Editing a nanobody against an MTH865-like protein

The target is an MTH865-like family protein from Euryarchaeota, possibly a single domain of it.

Target sequence: MSVKEDIRTQIIRELKHAKFPIDTPEKLLGSFPDGGQTTCRSGDIVLTVQDASKIIKPNDFPFKSSQEVAKVIVDRAGL

The binder is a nanobody (VHH). Both chains are numbered sequentially, without an antibody numbering scheme.

Starting sequence: DVQLVESGGGLVQPGGSLRLSCAASESISDWKVAAWYRQGPGEQRELVAVIQDESNPNYADSVKGRFTISRDNAKNMVYLLMSNLRPEDTAVYYCNRFLRLPWGQGTQVTVSS

Structure prediction before any mutation:
């Protein structure tokens, strides 16, 4: 499994109980079990949700699914 | 592989300012996100600032209002202007694409009276 797919899968899993749509940065962070401290790891990559939130743009909202959140993060990070 | 050369670090008193520069050996125009990280003594490397294009910066809470990231895609340069420096800003500073290898050697910033 590639680093990209591994991180995508972890983001989707961590959002398993999230309520969609997610329409603000505050709601996005609050949708993860440990908020901004929620961490995804693959190989040498350690990605916290707080760091991932720094590459989210206002126009990305609202997110309609966990798959959409994961796609934006992994694509925007260039993984 | 890309070569990254960070510069502009040094010893500075609290409240002082420094401007860090990062020269990349490749065009950075394809970098979706350019970033500065830092690693303090005995600490893990942490994200300090990101910029997604020339006008969309974002910062770690600890440096908001004090640091400014910028990028010049035409010159293949990324910059970090640091002001009102504090002892806790002491670290080796690294630039890179977001979450990518390899890392450069970094540039040491020491904030001490």
């Amino acid at each position: 499994m590639s680093v990209k797919e591994d991180i995508r899968t972890q983001i989707i899993r961590e959002l398993k109980h999230a309520k969609f749509p997610i329409d603000t940065p505050e709601k996005l962070l609050g949708s993860f079990p440990d908020g901004g401290q929620t961490t995804c790891r693959s190989g040498d990559i350690v990605l916290t949700v707080q760091d991932a939130s720094k590459i989210i743009k206002p126009n990305d909202f609202p997110f309609k699914s966990s798959q959409e959140v994961a796609k934006v993060i992994v694509d925007r990070a260039g993984l | 592989d890309v070569q990254l050369v960070e510069s502009g670090g040094g010893l500075v008193q609290p409240g002082g300012s420094l401007r860090l520069s990062c020269a990349a050996s490749e065009s950075i125009s394809d970098w979706k996100v350019a970033a500065w990280y830092r690693q303090g003594p005995g600490e893990q490397r942490e994200l300090v600032a990101v910029i997604q294009d020339e006008s969309n910066p974002n910062y770690a809470d600890s440096v908001k209002g004090r640091f400014t990231i910028s990028r010049d895609n035409a010159k293949n340069m990324v910059y970090l202007l640091m002001s009102n420096l504090r002892p806790e800003d002491t670290a080796v500073y690294y630039c890179n694409r977001f979450l990518r290898l390899p890392w450069g050697q970094g540039t040491q910033v020491t904030v001490s009276s």

The target's site spans a strand (I45, V46, L47), helical residues (D51, A52, K54, I55, D75, R76, A77) and loop residues (D44, K57, G78, L79). All structures and binding outcomes here are computed predictions, not measurements. Each variant is built on the best design so far, initially the starting sequence, and every edit is to the binder.

Is the L99G variant, edited in CDR3, worth synthesizing for tighter binding?

Prediction: Yes, it likely binds far more tightly. The binder's L99 rests against target I45 and L47, whereas glycine makes a backbone-to-backbone hydrogen bond with target V46. Binder L101 gains a similar bond with target D44, and binder R100 reaches target I45. Removing the side chain probably lets CDR3 lie close enough to pair with the target's strand. L99G is carried forward.

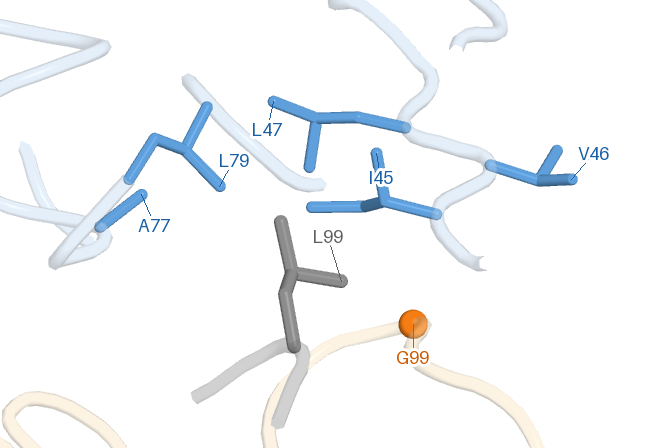
L99G near target I45, V46 and L47, with the old side chain gray, the new one orange and target residues blue. Each close-up shows one of several predicted models, with close polar atoms joined by dashes; the description keeps to bonds found in a majority of the models.

Does the Q52Y variant, edited in CDR2, outperform the best design so far?

Prediction: No, it is expected to underperform badly. The binder's Q52 lies against target I55 and R76. With tyrosine, the complex cannot be modelled reliably, so the ring may be too bulky here, though no contacts are available to confirm that.

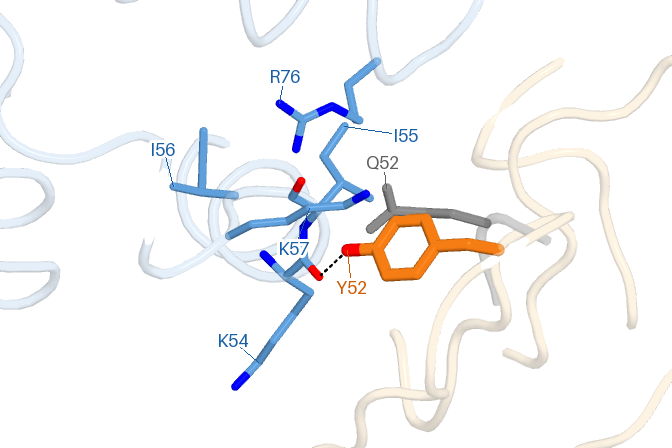
Q52Y with target K54, I55, K57 and R76.

How does the variant with K32L in CDR1 and R100K in CDR3 bind, compared with the best design so far?

Prediction: It should bind far more weakly. Binder position 32 touches target G78 as either residue. Binder R100 contacts target I45 and hydrogen-bonds to the backbone of target G78, while lysine lies against target D44 and I45 without that bond. Positive charge alone may not replace arginine's reach and hydrogen bonding, but K32L could also contribute.

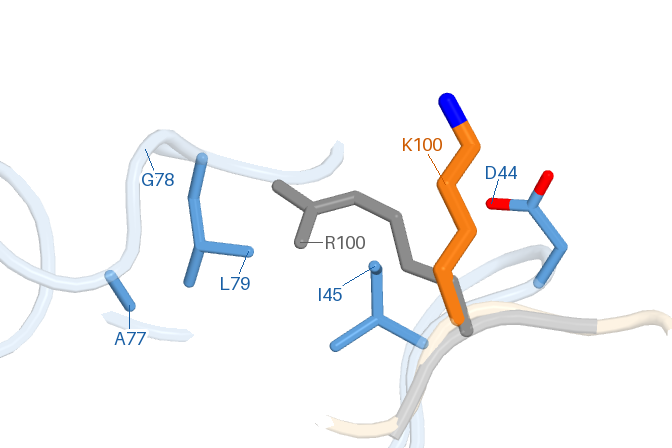
R100K with target D44, I45 and G78.

Which binds more tightly, the variant with Y59V in CDR2 and R100P in CDR3, or the best design so far?

Prediction: The best design so far, by a wide computed margin. The variant has no dependable modelled arrangement. Binder Y59 bonds to target K54 through its backbone, which valine could in principle also do. Proline cannot reproduce R100's bond to target G78 and may distort the paired CDR3 backbone, but the edits are not tested separately.

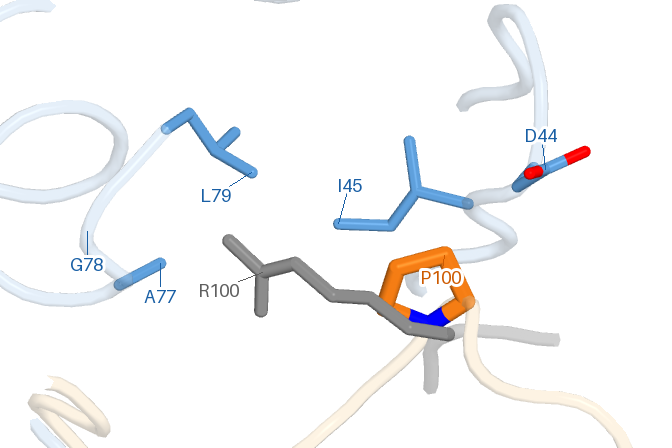
R100P, laid onto the earlier design's pose, with target D44, I45 and G78.

What is the likely effect of N58R in CDR2 together with G99K in CDR3?

Prediction: Likely a large loss in binding, with no reliable placement on the target. Binder N58 lies against target K54 and hydrogen-bonds to its backbone, so arginine would bring like charges together. Lysine at 99 puts a long side chain where the binder's backbone meets target V46. Either could be responsible.

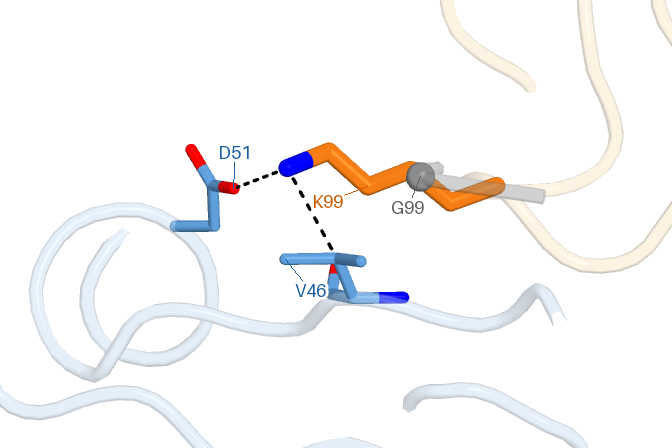
G99K with target V46 and D51.

How does the variant with N56W in CDR2 and R100T in CDR3 fare against the best design so far?

Prediction: It is expected to fare worse. Binder N56 only grazes target K57, while tryptophan settles against target I55 and K57. Threonine at 100 loses the bond to target G78 and merely brushes target D44 and I45. The shortened side chain plausibly costs more than the added ring supplies.

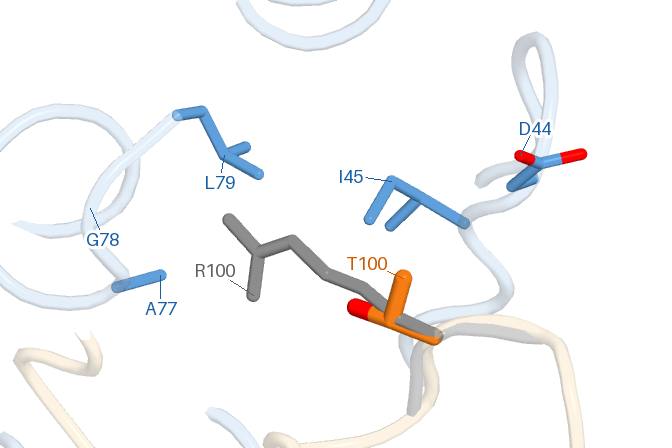
R100T with target D44, I45 and G78.

Is the variant with R100S and L101I, both in CDR3, worth making for tighter binding?

Prediction: No, it probably binds much worse. Isoleucine at 101 keeps leucine's contact and backbone bond with target D44. Serine at 100 hardly reaches target D44 and I45, and the bond to target G78 disappears. This points toward the loss of arginine, without isolating it.

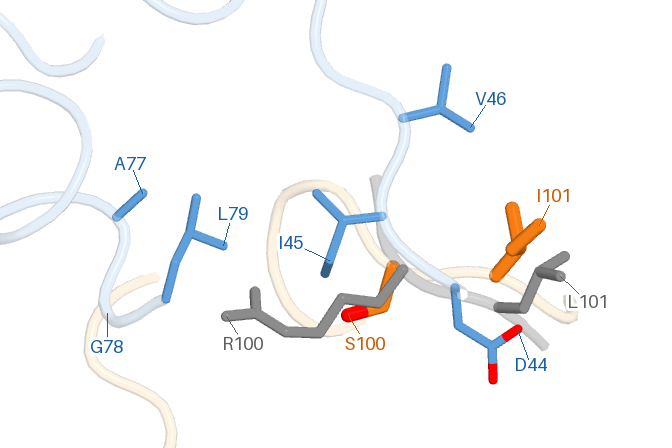
R100S and L101I with target D44, I45, V46 and G78.

Does the variant with F98V and L101F, both in CDR3, outperform the best design so far?

Prediction: No, it should fall far short, and its position on the target is uncertain. Binder F98 covers a largely nonpolar patch formed by target L47, D51, I55 and A77, which valine is probably too small to fill. Phenylalanine at 101 might also disturb the backbone bond to target D44.

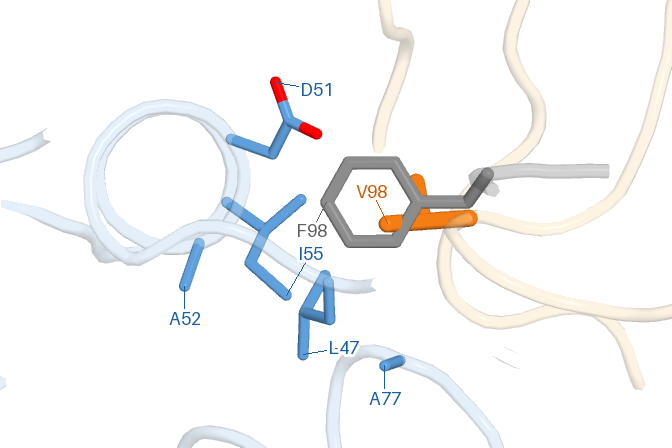
F98V with target L47, D51, I55 and A77.

How does the variant with Q52L and E54D, both in CDR2, bind compared with the best design so far?

Prediction: It is modelled to bind more tightly. Leucine keeps glutamine's contacts with target I55 and R76, and its nonpolar side chain may suit I55 better. Binder E54 has no lasting contact, whereas the shorter aspartate forms a salt bridge with target K57. Either edit may help, and both are carried forward.

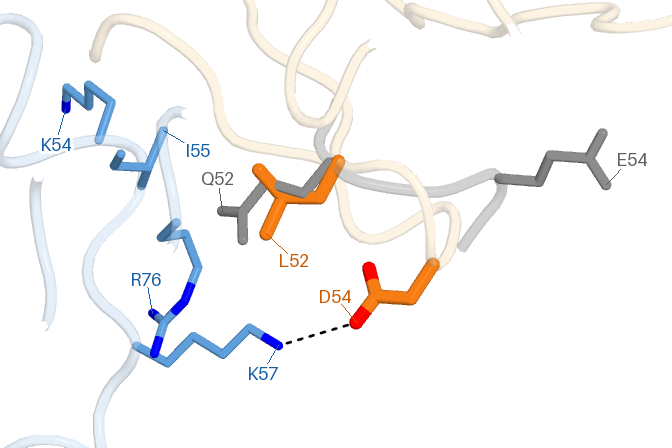
Q52L and E54D with target I55, K57 and R76.

Which binds more tightly, the G99N variant in CDR3 or the best design so far?

Prediction: The best design so far is expected to bind much more tightly. Asparagine hydrogen-bonds to the backbone of target V46, but this replaces glycine's backbone-to-backbone bond, and binder L101 loses its bond to target D44. A side-chain bond seems a poor substitute for close backbone pairing.

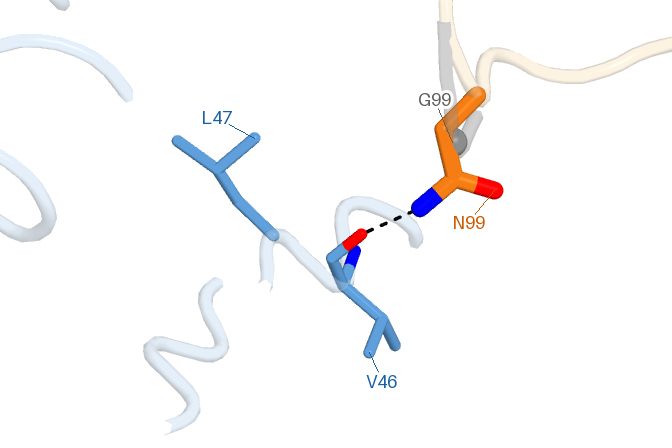
G99N with target V46 and L47.

What is the likely effect of G99D at the same position?

Prediction: Likely a large loss in binding. Aspartate gives up the bond to target V46 and only skims that residue and target I45. Binder R100 leaves target I45, and binder Y59 loses its bond to target K54, suggesting that the whole nanobody shifts to accommodate the charged side chain.

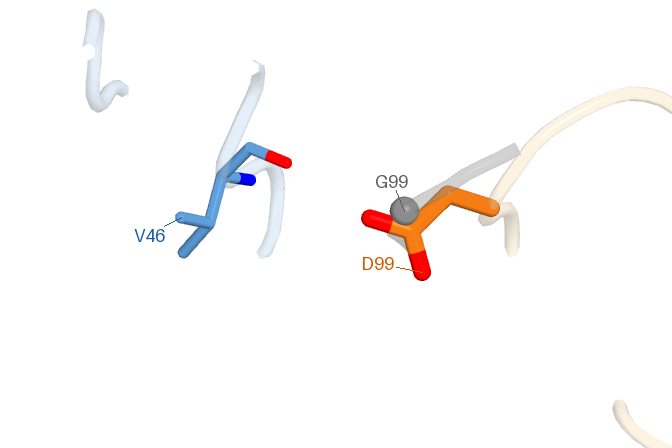
G99D with target V46.

How does the G99F variant fare against the best design so far?

Prediction: It is expected to fare much worse. The ring lies against target L47 and D51, but the backbone bond to target V46 is gone. Binder F98 loses target D51, and binder R100 loses target I45. As with the original leucine, nonpolar contact apparently cannot make up for lost pairing.

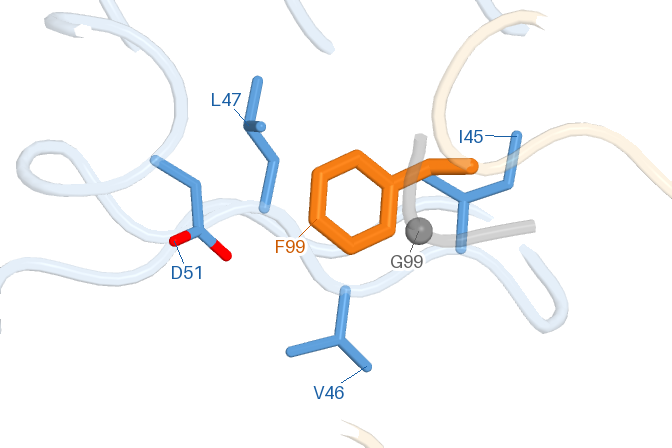
G99F with target I45, V46, L47 and D51.

Is the D54W variant, edited in CDR2, worth synthesizing for tighter binding?

Prediction: No, it probably binds worse. The binder's D54 forms a salt bridge with target K57, while tryptophan finds no consistent partner. Binder N58 also stops resting against target K54. This single edit supports the inference that the aspartate's charge pairing is useful.

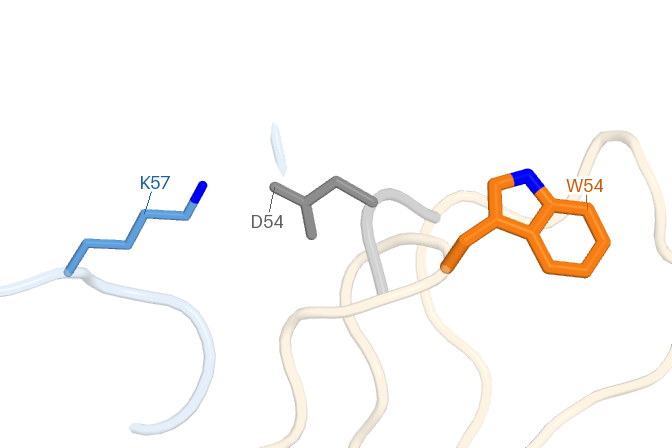
D54W with target K57.

Does the variant with D54Y in CDR2 and R100Q in CDR3 outperform the best design so far?

Prediction: No, it should underperform by a large margin. Tyrosine loses the salt bridge to target K57 and gains no stable contact. Glutamine keeps arginine's contact with target I45 and its bond to the backbone of target A77, but misses target G78. CDR3's backbone bonds to target V46 and D44 also vanish, so the damage probably has several sources.

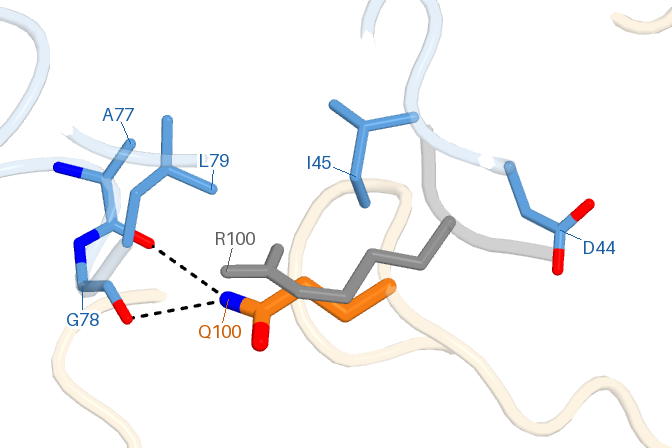
R100Q with target I45, A77 and G78.

How does the L101R variant, edited in CDR3, bind compared with the best design so far?

Prediction: It is modelled to bind more tightly. Both leucine and arginine lie against target D44 and share a backbone bond with it, so the contacts do not explain the gain. A positive charge near this acidic residue may help, although no salt bridge appears. L101R is carried forward.

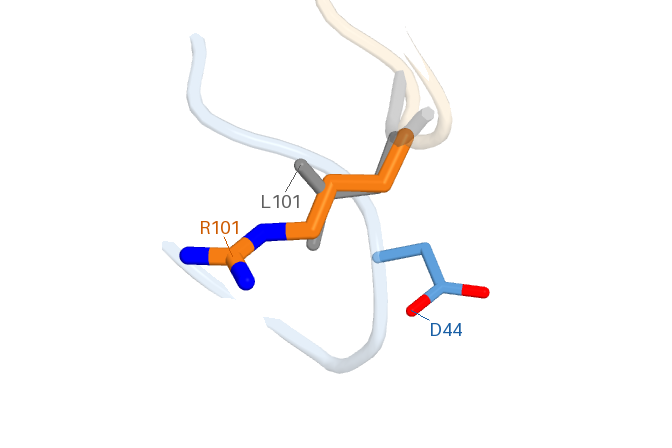
L101R with target D44.

Which binds more tightly, the variant with D54G and N58L in CDR2 or the best design so far?

Prediction: The best design so far, by a large computed margin. Glycine removes the salt bridge to target K57. Leucine at 58 touches target I55 but gives up asparagine's bond to the backbone of target K54, and binder V50 and Y59 also lose their contacts with that lysine. These polar anchors together seem worth more than the new nonpolar contact.

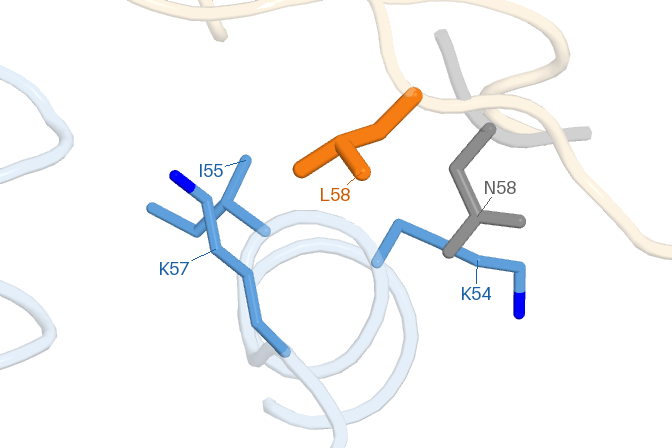
N58L with target K54, I55 and K57.

What is the likely effect of N56S in CDR2 together with G99A in CDR3?

Prediction: Likely no real change in binding. Serine, like asparagine, only grazes target K57. Alanine keeps the backbone bond to target V46 and adds contact with target L47, while binder R100 loses its bond to target G78. A methyl group appears small enough to preserve the pairing. Neither edit is carried forward.

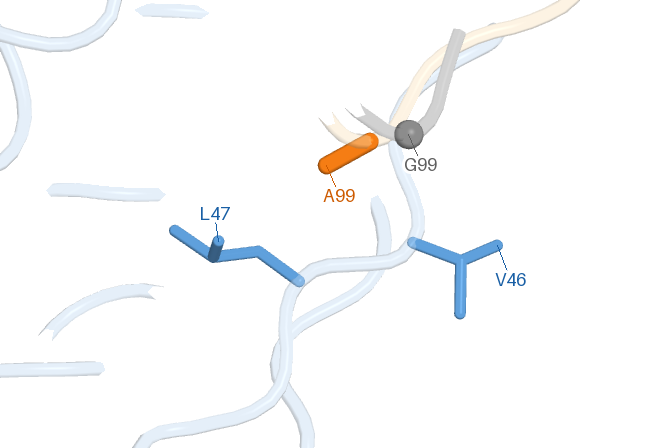
G99A with target V46 and L47.

How does the K32W variant, edited in CDR1, fare against the best design so far?

Prediction: It is expected to fare much worse. Binder K32 rests on target G78, while tryptophan lies against target R76, which binder L52 no longer touches. Binder D53 gains a salt bridge to target K57, but target K54 loses its bond with binder Y59 and its salt bridge with binder D61. The bulky ring probably displaces the nanobody.

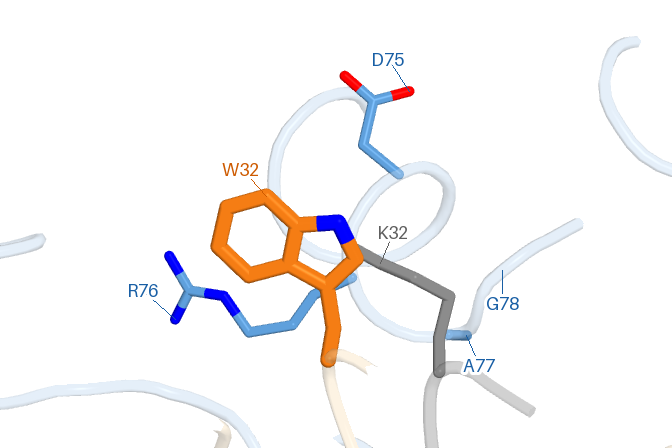
K32W with target R76, A77 and G78.

The best design overall carries Q52L, E54D, L99G and L101R. Its modelled interface is confident, and it is predicted to bind far better than the starting design.

Final sequence: DVQLVESGGGLVQPGGSLRLSCAASESISDWKVAAWYRQGPGEQRELVAVILDDSNPNYADSVKGRFTISRDNAKNMVYLLMSNLRPEDTAVYYCNRFGRRPWGQGTQVTVSS

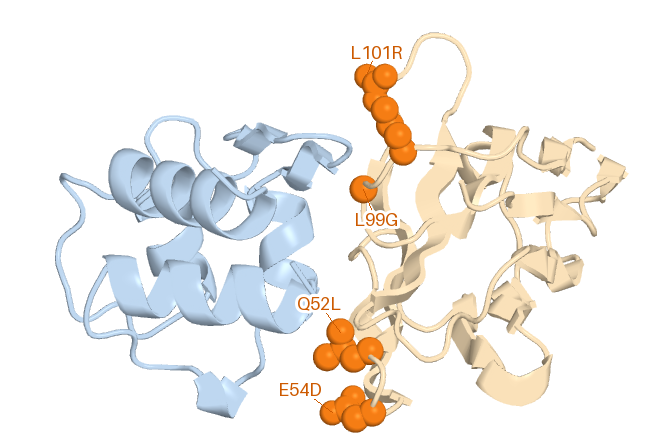
The final complex, with the target pale blue, the binder pale orange and side chains that differ from the start as orange spheres.

Above all, the predictions favor a CDR3 backbone that pairs with target V46 and D44. That calls for glycine at binder position 99, with alanine apparently tolerated. Arginine is favored at 101, beside target D44, and at 100, where it reaches the backbone of target A77 and G78. Phenylalanine at 98 suits the patch around target L47 and I55. The evidence for 98 and 100 comes only from paired edits.

Elsewhere, the predictions favor aspartate at binder position 54, facing target K57, alongside leucine at 52 against target I55 and R76. They also support keeping binder K32 beside target G78, and binder N58, Y59 and D61 around target K54. They disfavor anything larger than alanine at 99, replacing the arginine at 100, and the aromatic residues tried at 32, 52 and 54.